Q: The target is a DUF5655 domain-containing protein from Micrococcales: MVQATWDEFTAGFDERDLALIGAFRAAATALPDVTEHVHRTEVQYKVVRVFTSAYVKSHWLEVAVDLLREVEHPLLKQAFPTTKRVITHRFTLASPDQVSEIAELMREARDTVGPGTR

The starting nanobody, numbered sequentially like the target, is: QVQLQESGGGLVQPGGSLRLSCAASGRTRFNLGMGWFRQAPGKGREFVASISWDGSETDYTDSVKGRFTISRDNAKNTMYLQMNNLKPEDTATYYCARSGYLEPSRDESEYRHWGQGTQVTVSS

Predicted structure:
Amino acid sequence: MVQATWDEFTAGFDERDLALIGAFRAAATALPDVTEHVHRTEVQYKVVRVFTSAYVKSHWLEVAVDLLREVEHPLLKQAFPTTKRVITHRFTLASPDQVSEIAELMREARDTVGPGTR
Amino acid sequence: QVQLQESGGGLVQPGGSLRLSCAASGRTRFNLGMGWFRQAPGKGREFVASISWDGSETDYTDSVKGRFTISRDNAKNTMYLQMNNLKPEDTATYYCARSGYLEPSRDESEYRHWGQGTQVTVSS
Repeated sequence: MVQATWDEFTAGFDERDLALIGAFRAAATALPDVTEHVHRTEVQYKVVRVFTSAYVKSHWLEVAVDLLREVEHPLLKQAFPTTKRVITHRFTLASPDQVSEIAELMREARDTVGPGTR
Repeated sequence: QVQLQESGGGLVQPGGSLRLSCAASGRTRFNLGMGWFRQAPGKGREFVASISWDGSETDYTDSVKGRFTISRDNAKNTMYLQMNNLKPEDTATYYCARSGYLEPSRDESEYRHWGQGTQVTVSS
């Protein structure tokens, strides 16, 4: 996909959508050594590899967090293997406050998947 | 929520064979790595064999290589340990376990769910 600006990605977002994606952006950019990659339909964060991403659908925040282990979480919607070692976890968040509930998992993803798996 | 139940243990003569089964039940989102461990009286629990979530990779402790074969049938949520050419030193309680990881693991601490154990006794 062609890269986009933040304004292009968030075009058409209402106040609720902006609060959701903004909370996610704040949590992701607080992590060390990450780069932001914005596309028209989603935003991704990587070190060497993408370890988390998000988009807004129907005014809910959909967050993917890549981990080397299975986790359980009340906000977890789906989890599935995506490589030999990596399990993608998809969370559905209804409020900006819920980003803090997965922030430690985002840090784990950055630390374990972000640098690349050999 | 995940429960593991072993079966197939028993008394067998040296050189004999047994096949252990480990049935997994309860809610799971997808398959994970599994393994077999064993414990003889007065000893710590030791690694026997492990298998990846999809069955494509296996690992064995040296003393069982060539004699034991781990396998799984994910459609039946069951893992197996085929034990051939059994020796008295194989006498132990055998435990199946399910890890939180996709790959095989020898590390007991990576296993989250454990069965109750099944006794294997090899004696004349």

A: All structures and binding changes here come from a model's assessment of each variant's interface, not from measurement.

Q: In the nanobody's CDR3, R98 only grazes target E70. What does R98G do?

A: Predicted affinity falls sharply, and no reliable pose emerges. So faint a contact hardly explains this; glycine may loosen the loop.

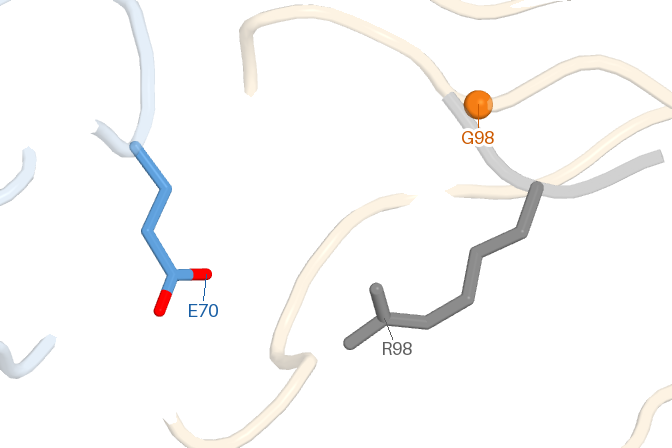
R98G beside target E70, with the old side chain gray, the new one orange and target residues blue. Only one of the repeated predictions is pictured each time, with dashes for its possible hydrogen bonds; the text follows the consensus of the predictions, so the two can differ.

Q: In CDR1, F30 rests against target E70, A79, F80, P81 and I87. What about F30V?

A: Predicted binding is stronger, and this becomes the working design. Valine keeps all those contacts except I87, suggesting that a smaller side chain fits more comfortably.

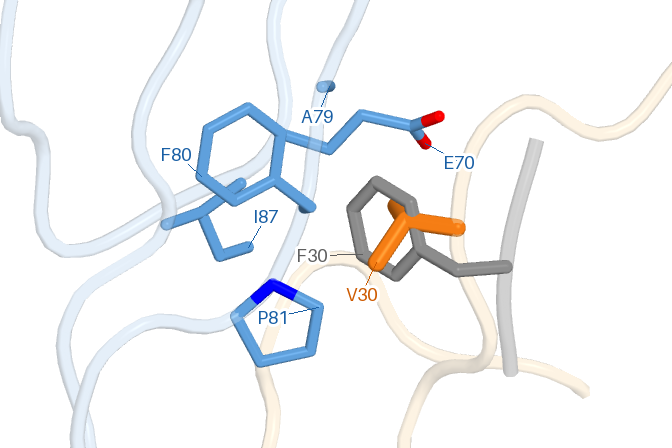
F30V among target E70, A79, F80, P81 and I87.

Q: The next variant combines G100L, Y101L and R112Y in CDR3. G100 and R112 hydrogen-bond to target E70's backbone, Y101 lies against target L68 and R69, and R112 sits near that like-charged R69. How does it fare?

A: It is predicted to bind far more weakly, with no dependable pose. Replacing glycine might disturb the backbone pairing, but no single change can be blamed.

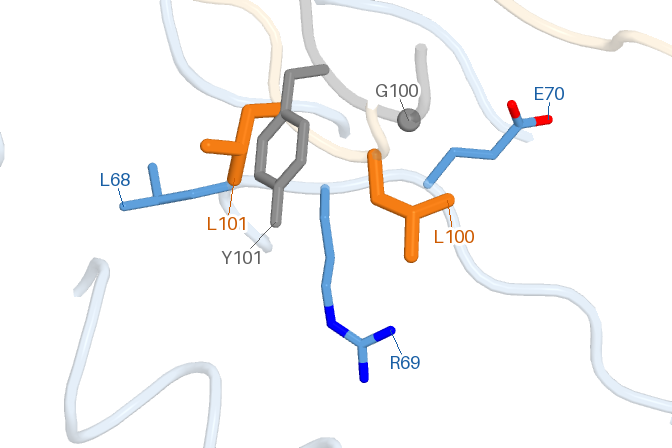
G100L and Y101L with target L68, R69 and E70.

Q: And R29S, Y101K and L102I together? CDR1's R29 forms a salt bridge with target E72, touches L76 and hydrogen-bonds to K77's backbone. Y101 meets target L68 and R69, while L102 nestles against target P81, K84, R85 and I87.

A: Predicted affinity falls steeply, and the pose is uncertain. Losing the salt bridge or putting lysine near target R69 could contribute, as could reshaping binder position 102.

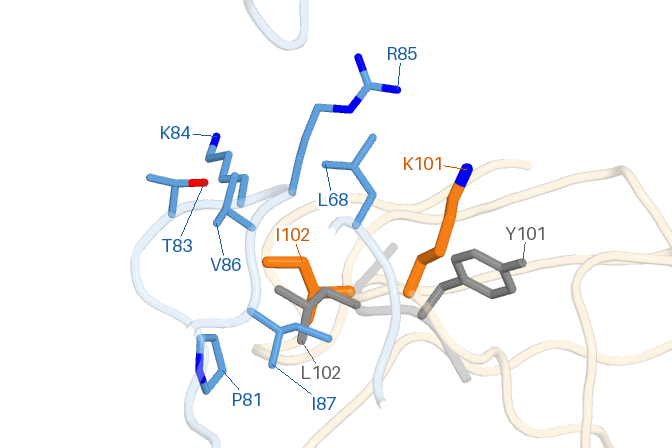
L102I and Y101K with target L68, P81, T83, K84, R85, V86 and I87.

Q: What if Y101I alone replaces the tyrosine against target L68 and R69?

A: Predicted affinity rises, and the change is kept. Isoleucine holds only R69. Binder V30 also loses target A79, and binder E57 loses a salt bridge to target K84, so the contacts don't explain the gain.

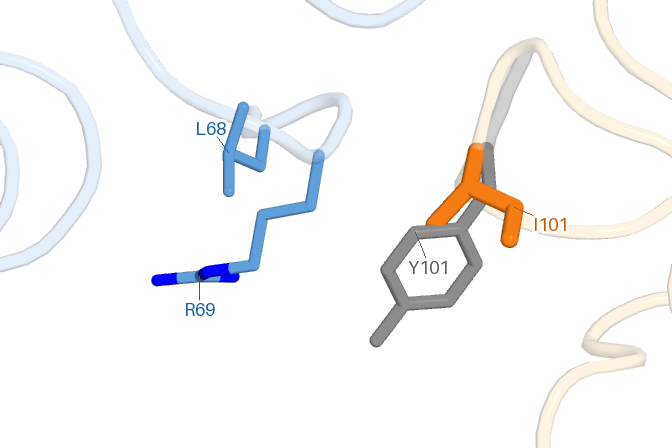
Y101I beside target L68 and R69.

Q: Binder R29 now touches target L76 and bonds to K77's backbone. What follows from R29Q?

A: Predicted binding is weaker. Glutamine touches target A79 instead, and binder I101 loses target R69, although binder E57 regains target K84. Arginine's reach probably matters.

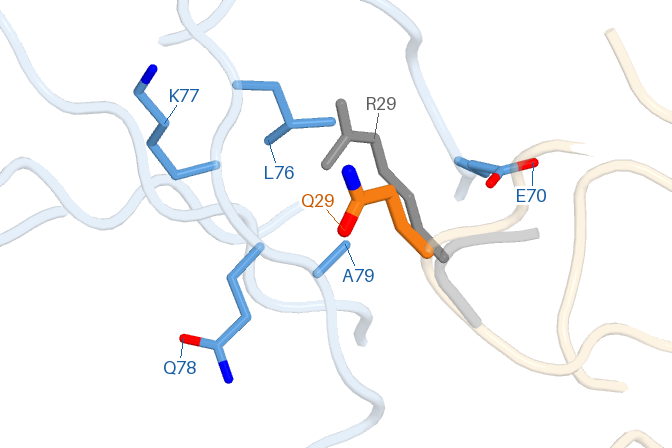
R29Q with target E70, L76, K77, Q78 and A79.

Q: Binder L102 contacts target P81, K84, R85, V86 and I87. How does L102I do by itself?

A: The variant is predicted to bind much more weakly and cannot be placed reliably. Isoleucine is as large as leucine but branches nearer the backbone, so shape seems important here.

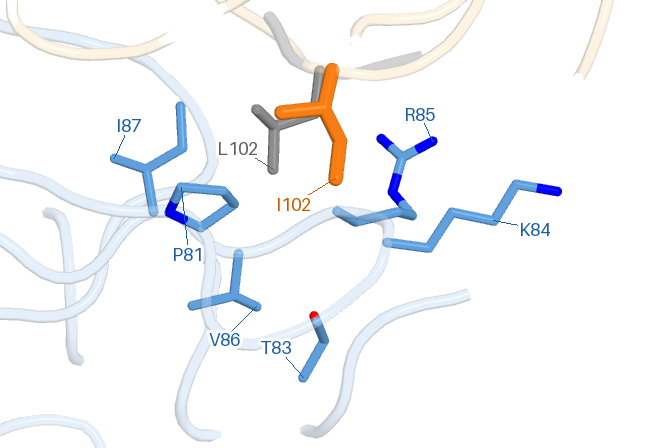
L102I among target P81, T83, K84, R85, V86 and I87.

Q: What about V30T, W53F and R98T? V30 touches target E70, F80 and P81, CDR2's W53 touches P81 too, and R98 now has a salt bridge to target E70.

A: Predicted affinity rises, and all three enter the working design. T30 keeps target P81, F53 touches P81 and K84, and T98 makes no lasting contact. Target K84 also gains a salt bridge from binder D54 and a hydrogen bond from binder S56, while binder R29 reaches target A79. Better engagement of K84 may be the reason, though no change can take the credit alone.

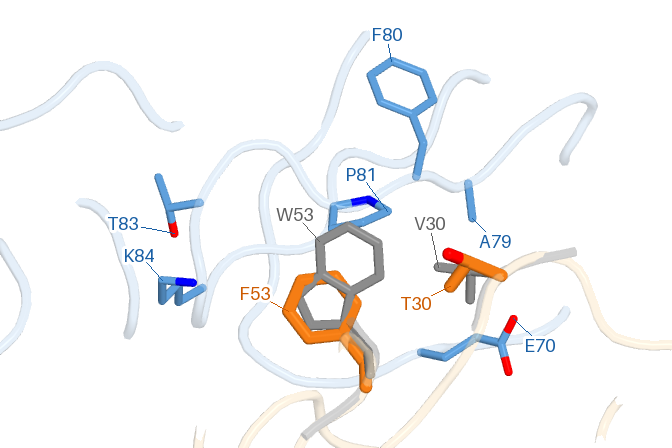
V30T and W53F with target E70, A79, F80, P81, T83 and K84.

Q: D54R reverses the charge of the binder residue paired with target K84. What happens?

A: Predicted binding is far weaker, with no trustworthy pose. Arginine probably turns attraction to the lysine into repulsion.

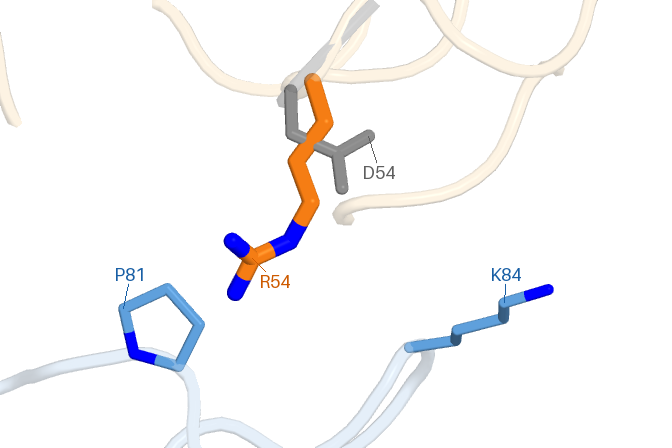
D54R near target P81 and K84.

Q: In CDR1, L32 leans on target E70. What does L32G do?

A: Predicted affinity falls a long way. Glycine makes no steady contact. Binder N31 picks up target E70 and A79, but binder R29 loses target E72, L76 and K77, suggesting that leucine helps position the loop.

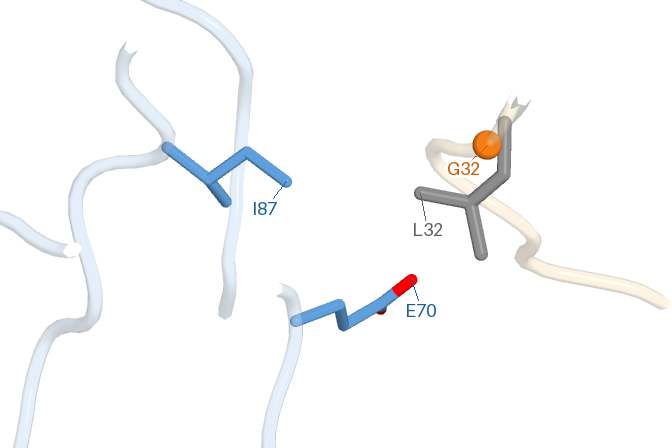
L32G beside target E70 and I87.

Q: And T30W, where the binder's threonine touches target P81?

A: This variant is predicted to bind far more weakly. Tryptophan hydrogen-bonds to target E70 and lies against it and A79, yet binder R29 loses target L76 and A79. The large ring may crowd its neighbour aside.

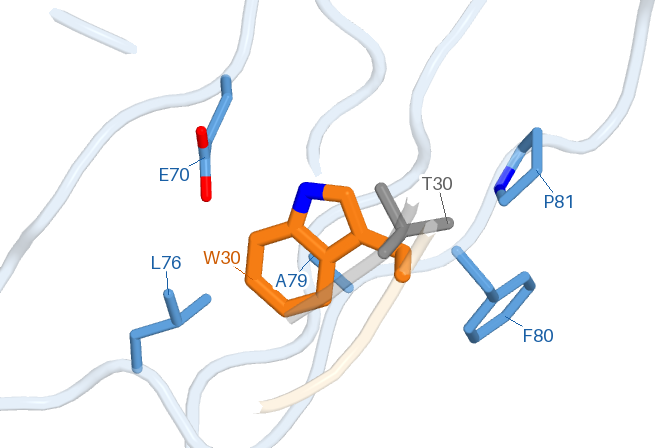
T30W among target E70, L76, A79, F80 and P81.

Q: Binder L102 sits against target P81, K84, R85 and I87. How does L102E fare?

A: Predicted binding is much weaker, and no clear pose forms. Despite the positive charges nearby, this spot probably needs a nonpolar group against the proline, the isoleucine and the carbon stems of the basic residues.

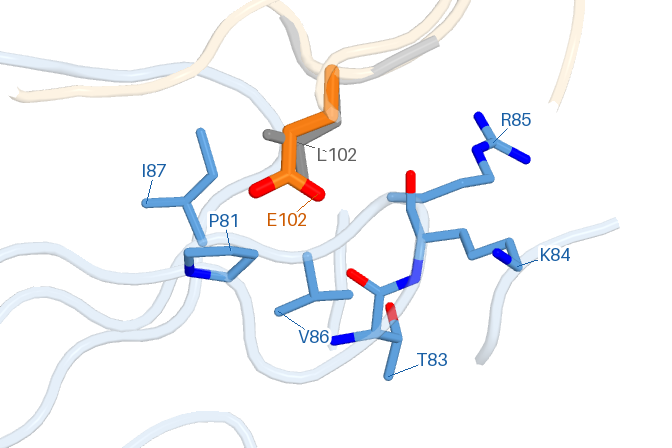
L102E, laid onto the earlier design's pose, with target P81, T83, K84, R85, V86 and I87.

Q: Binder R29 currently pairs with target E72, touches L76 and A79, and bonds to K77's backbone. What about R29A?

A: Predicted affinity falls sharply. Alanine merely brushes target E70 and A79, presumably lacking the length and charge to replace arginine.

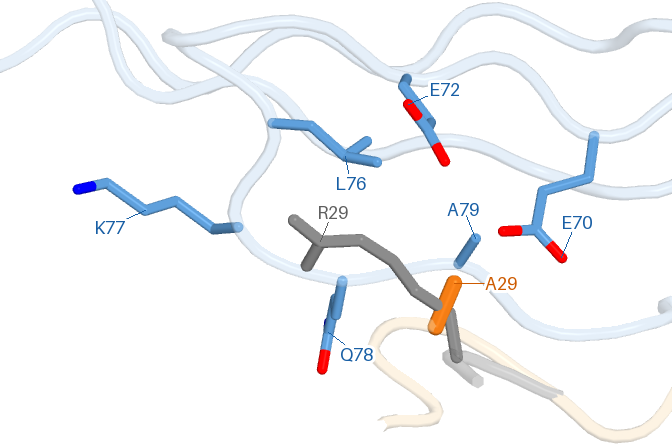
R29A with target E70, E72, L76, K77, Q78 and A79.

Q: What does D54W do in place of the aspartate that pairs with target K84?

A: It makes predicted binding far weaker. Tryptophan touches target P81 and bonds to T83's backbone. Binder E57 pairs with target K84, but binder F53 and S56 lose that lysine. The new contacts apparently cannot replace the cluster around it.

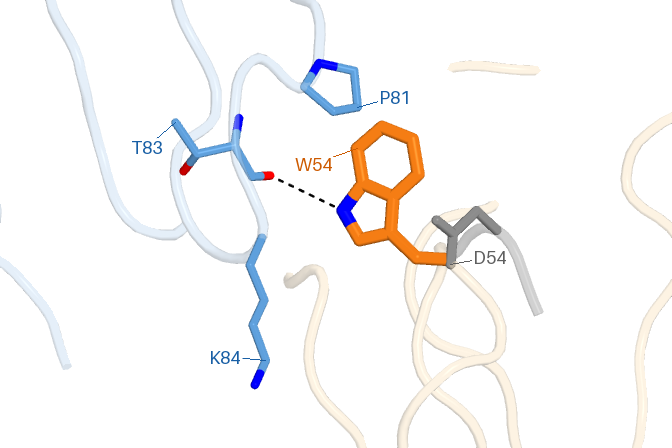
D54W near target P81, T83 and K84.

Q: And L32I, at the binder leucine resting on target E70?

A: Predicted affinity falls, though less than with glycine. Isoleucine only skims target E70 and I87, so its branching probably fits less well.

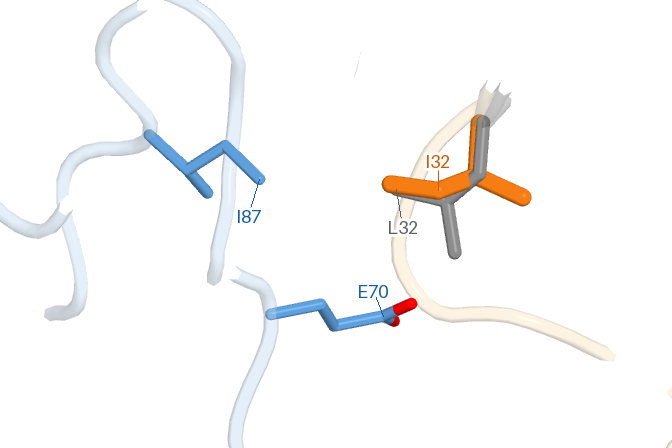
L32I beside target E70 and I87.

Q: What happens with L102S, at the leucine against target P81, K84, R85 and I87?

A: Predicted binding is much weaker, without a reliable pose. Serine is probably too small and polar to cover the patch.

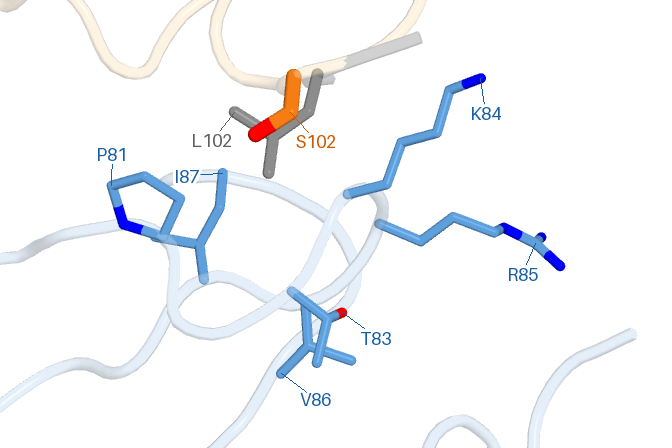
L102S among target P81, T83, K84, R85, V86 and I87.

Q: How about F53W, S56G and L102I together? F53 touches target P81 and K84, S56 hydrogen-bonds to that lysine, and L102 covers the same patch as before.

A: The variant is predicted to bind far more weakly, and its placement is unresolved. L102I could be enough, given its earlier result alone, but the other changes may contribute.

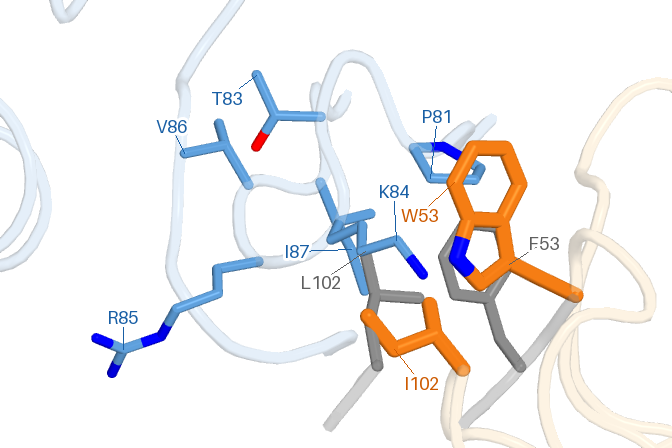
L102I and F53W with target P81, T83, K84, R85, V86 and I87.

Q: Which design is best overall?

A: The working design carrying F30T (by way of valine), W53F, R98T and Y101I has a confidently modelled interface and is predicted to bind far more tightly than the start.

Its sequence is: QVQLQESGGGLVQPGGSLRLSCAASGRTRTNLGMGWFRQAPGKGREFVASISFDGSETDYTDSVKGRFTISRDNAKNTMYLQMNNLKPEDTATYYCATSGILEPSRDESEYRHWGQGTQVTVSS

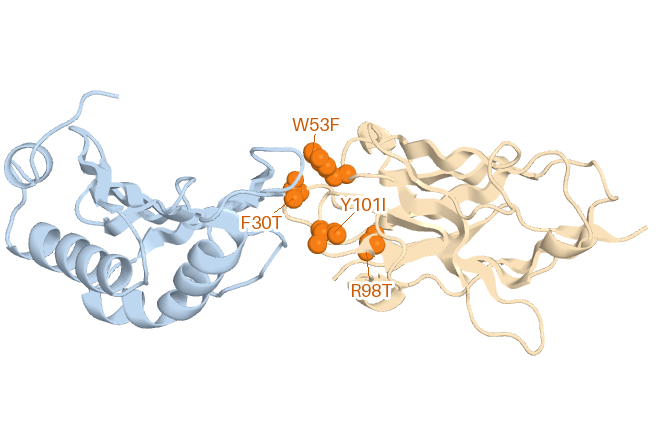
The whole final complex, with the target pale blue, the binder pale orange and side chains that differ from the start as orange spheres.

Q: What does this target want from a binder?

A: In CDR1, the predictions favor a long, positive R29 reaching target E72, L76, K77 and A79, a compact residue at 30 beside target P81, and leucine at 32 against target E70. In CDR2, they favor an acidic D54 paired with target K84, accompanied by aromatic F53 and hydrogen-bonding S56, although those two are never changed alone.

In CDR3, they favor isoleucine over tyrosine at 101, beside target R69, and leucine at 102 against target P81, K84, R85 and I87. The best design also keeps hydrogen bonds from binder G100 and R112 to target E70's backbone, and a salt bridge from binder E103 to target R85, none of them tested separately.

The predictions argue against glycine at binder positions 32 and 98, tryptophan at 30, shortening R29, removing D54's negative charge, and swapping L32 or L102 even for isoleucine.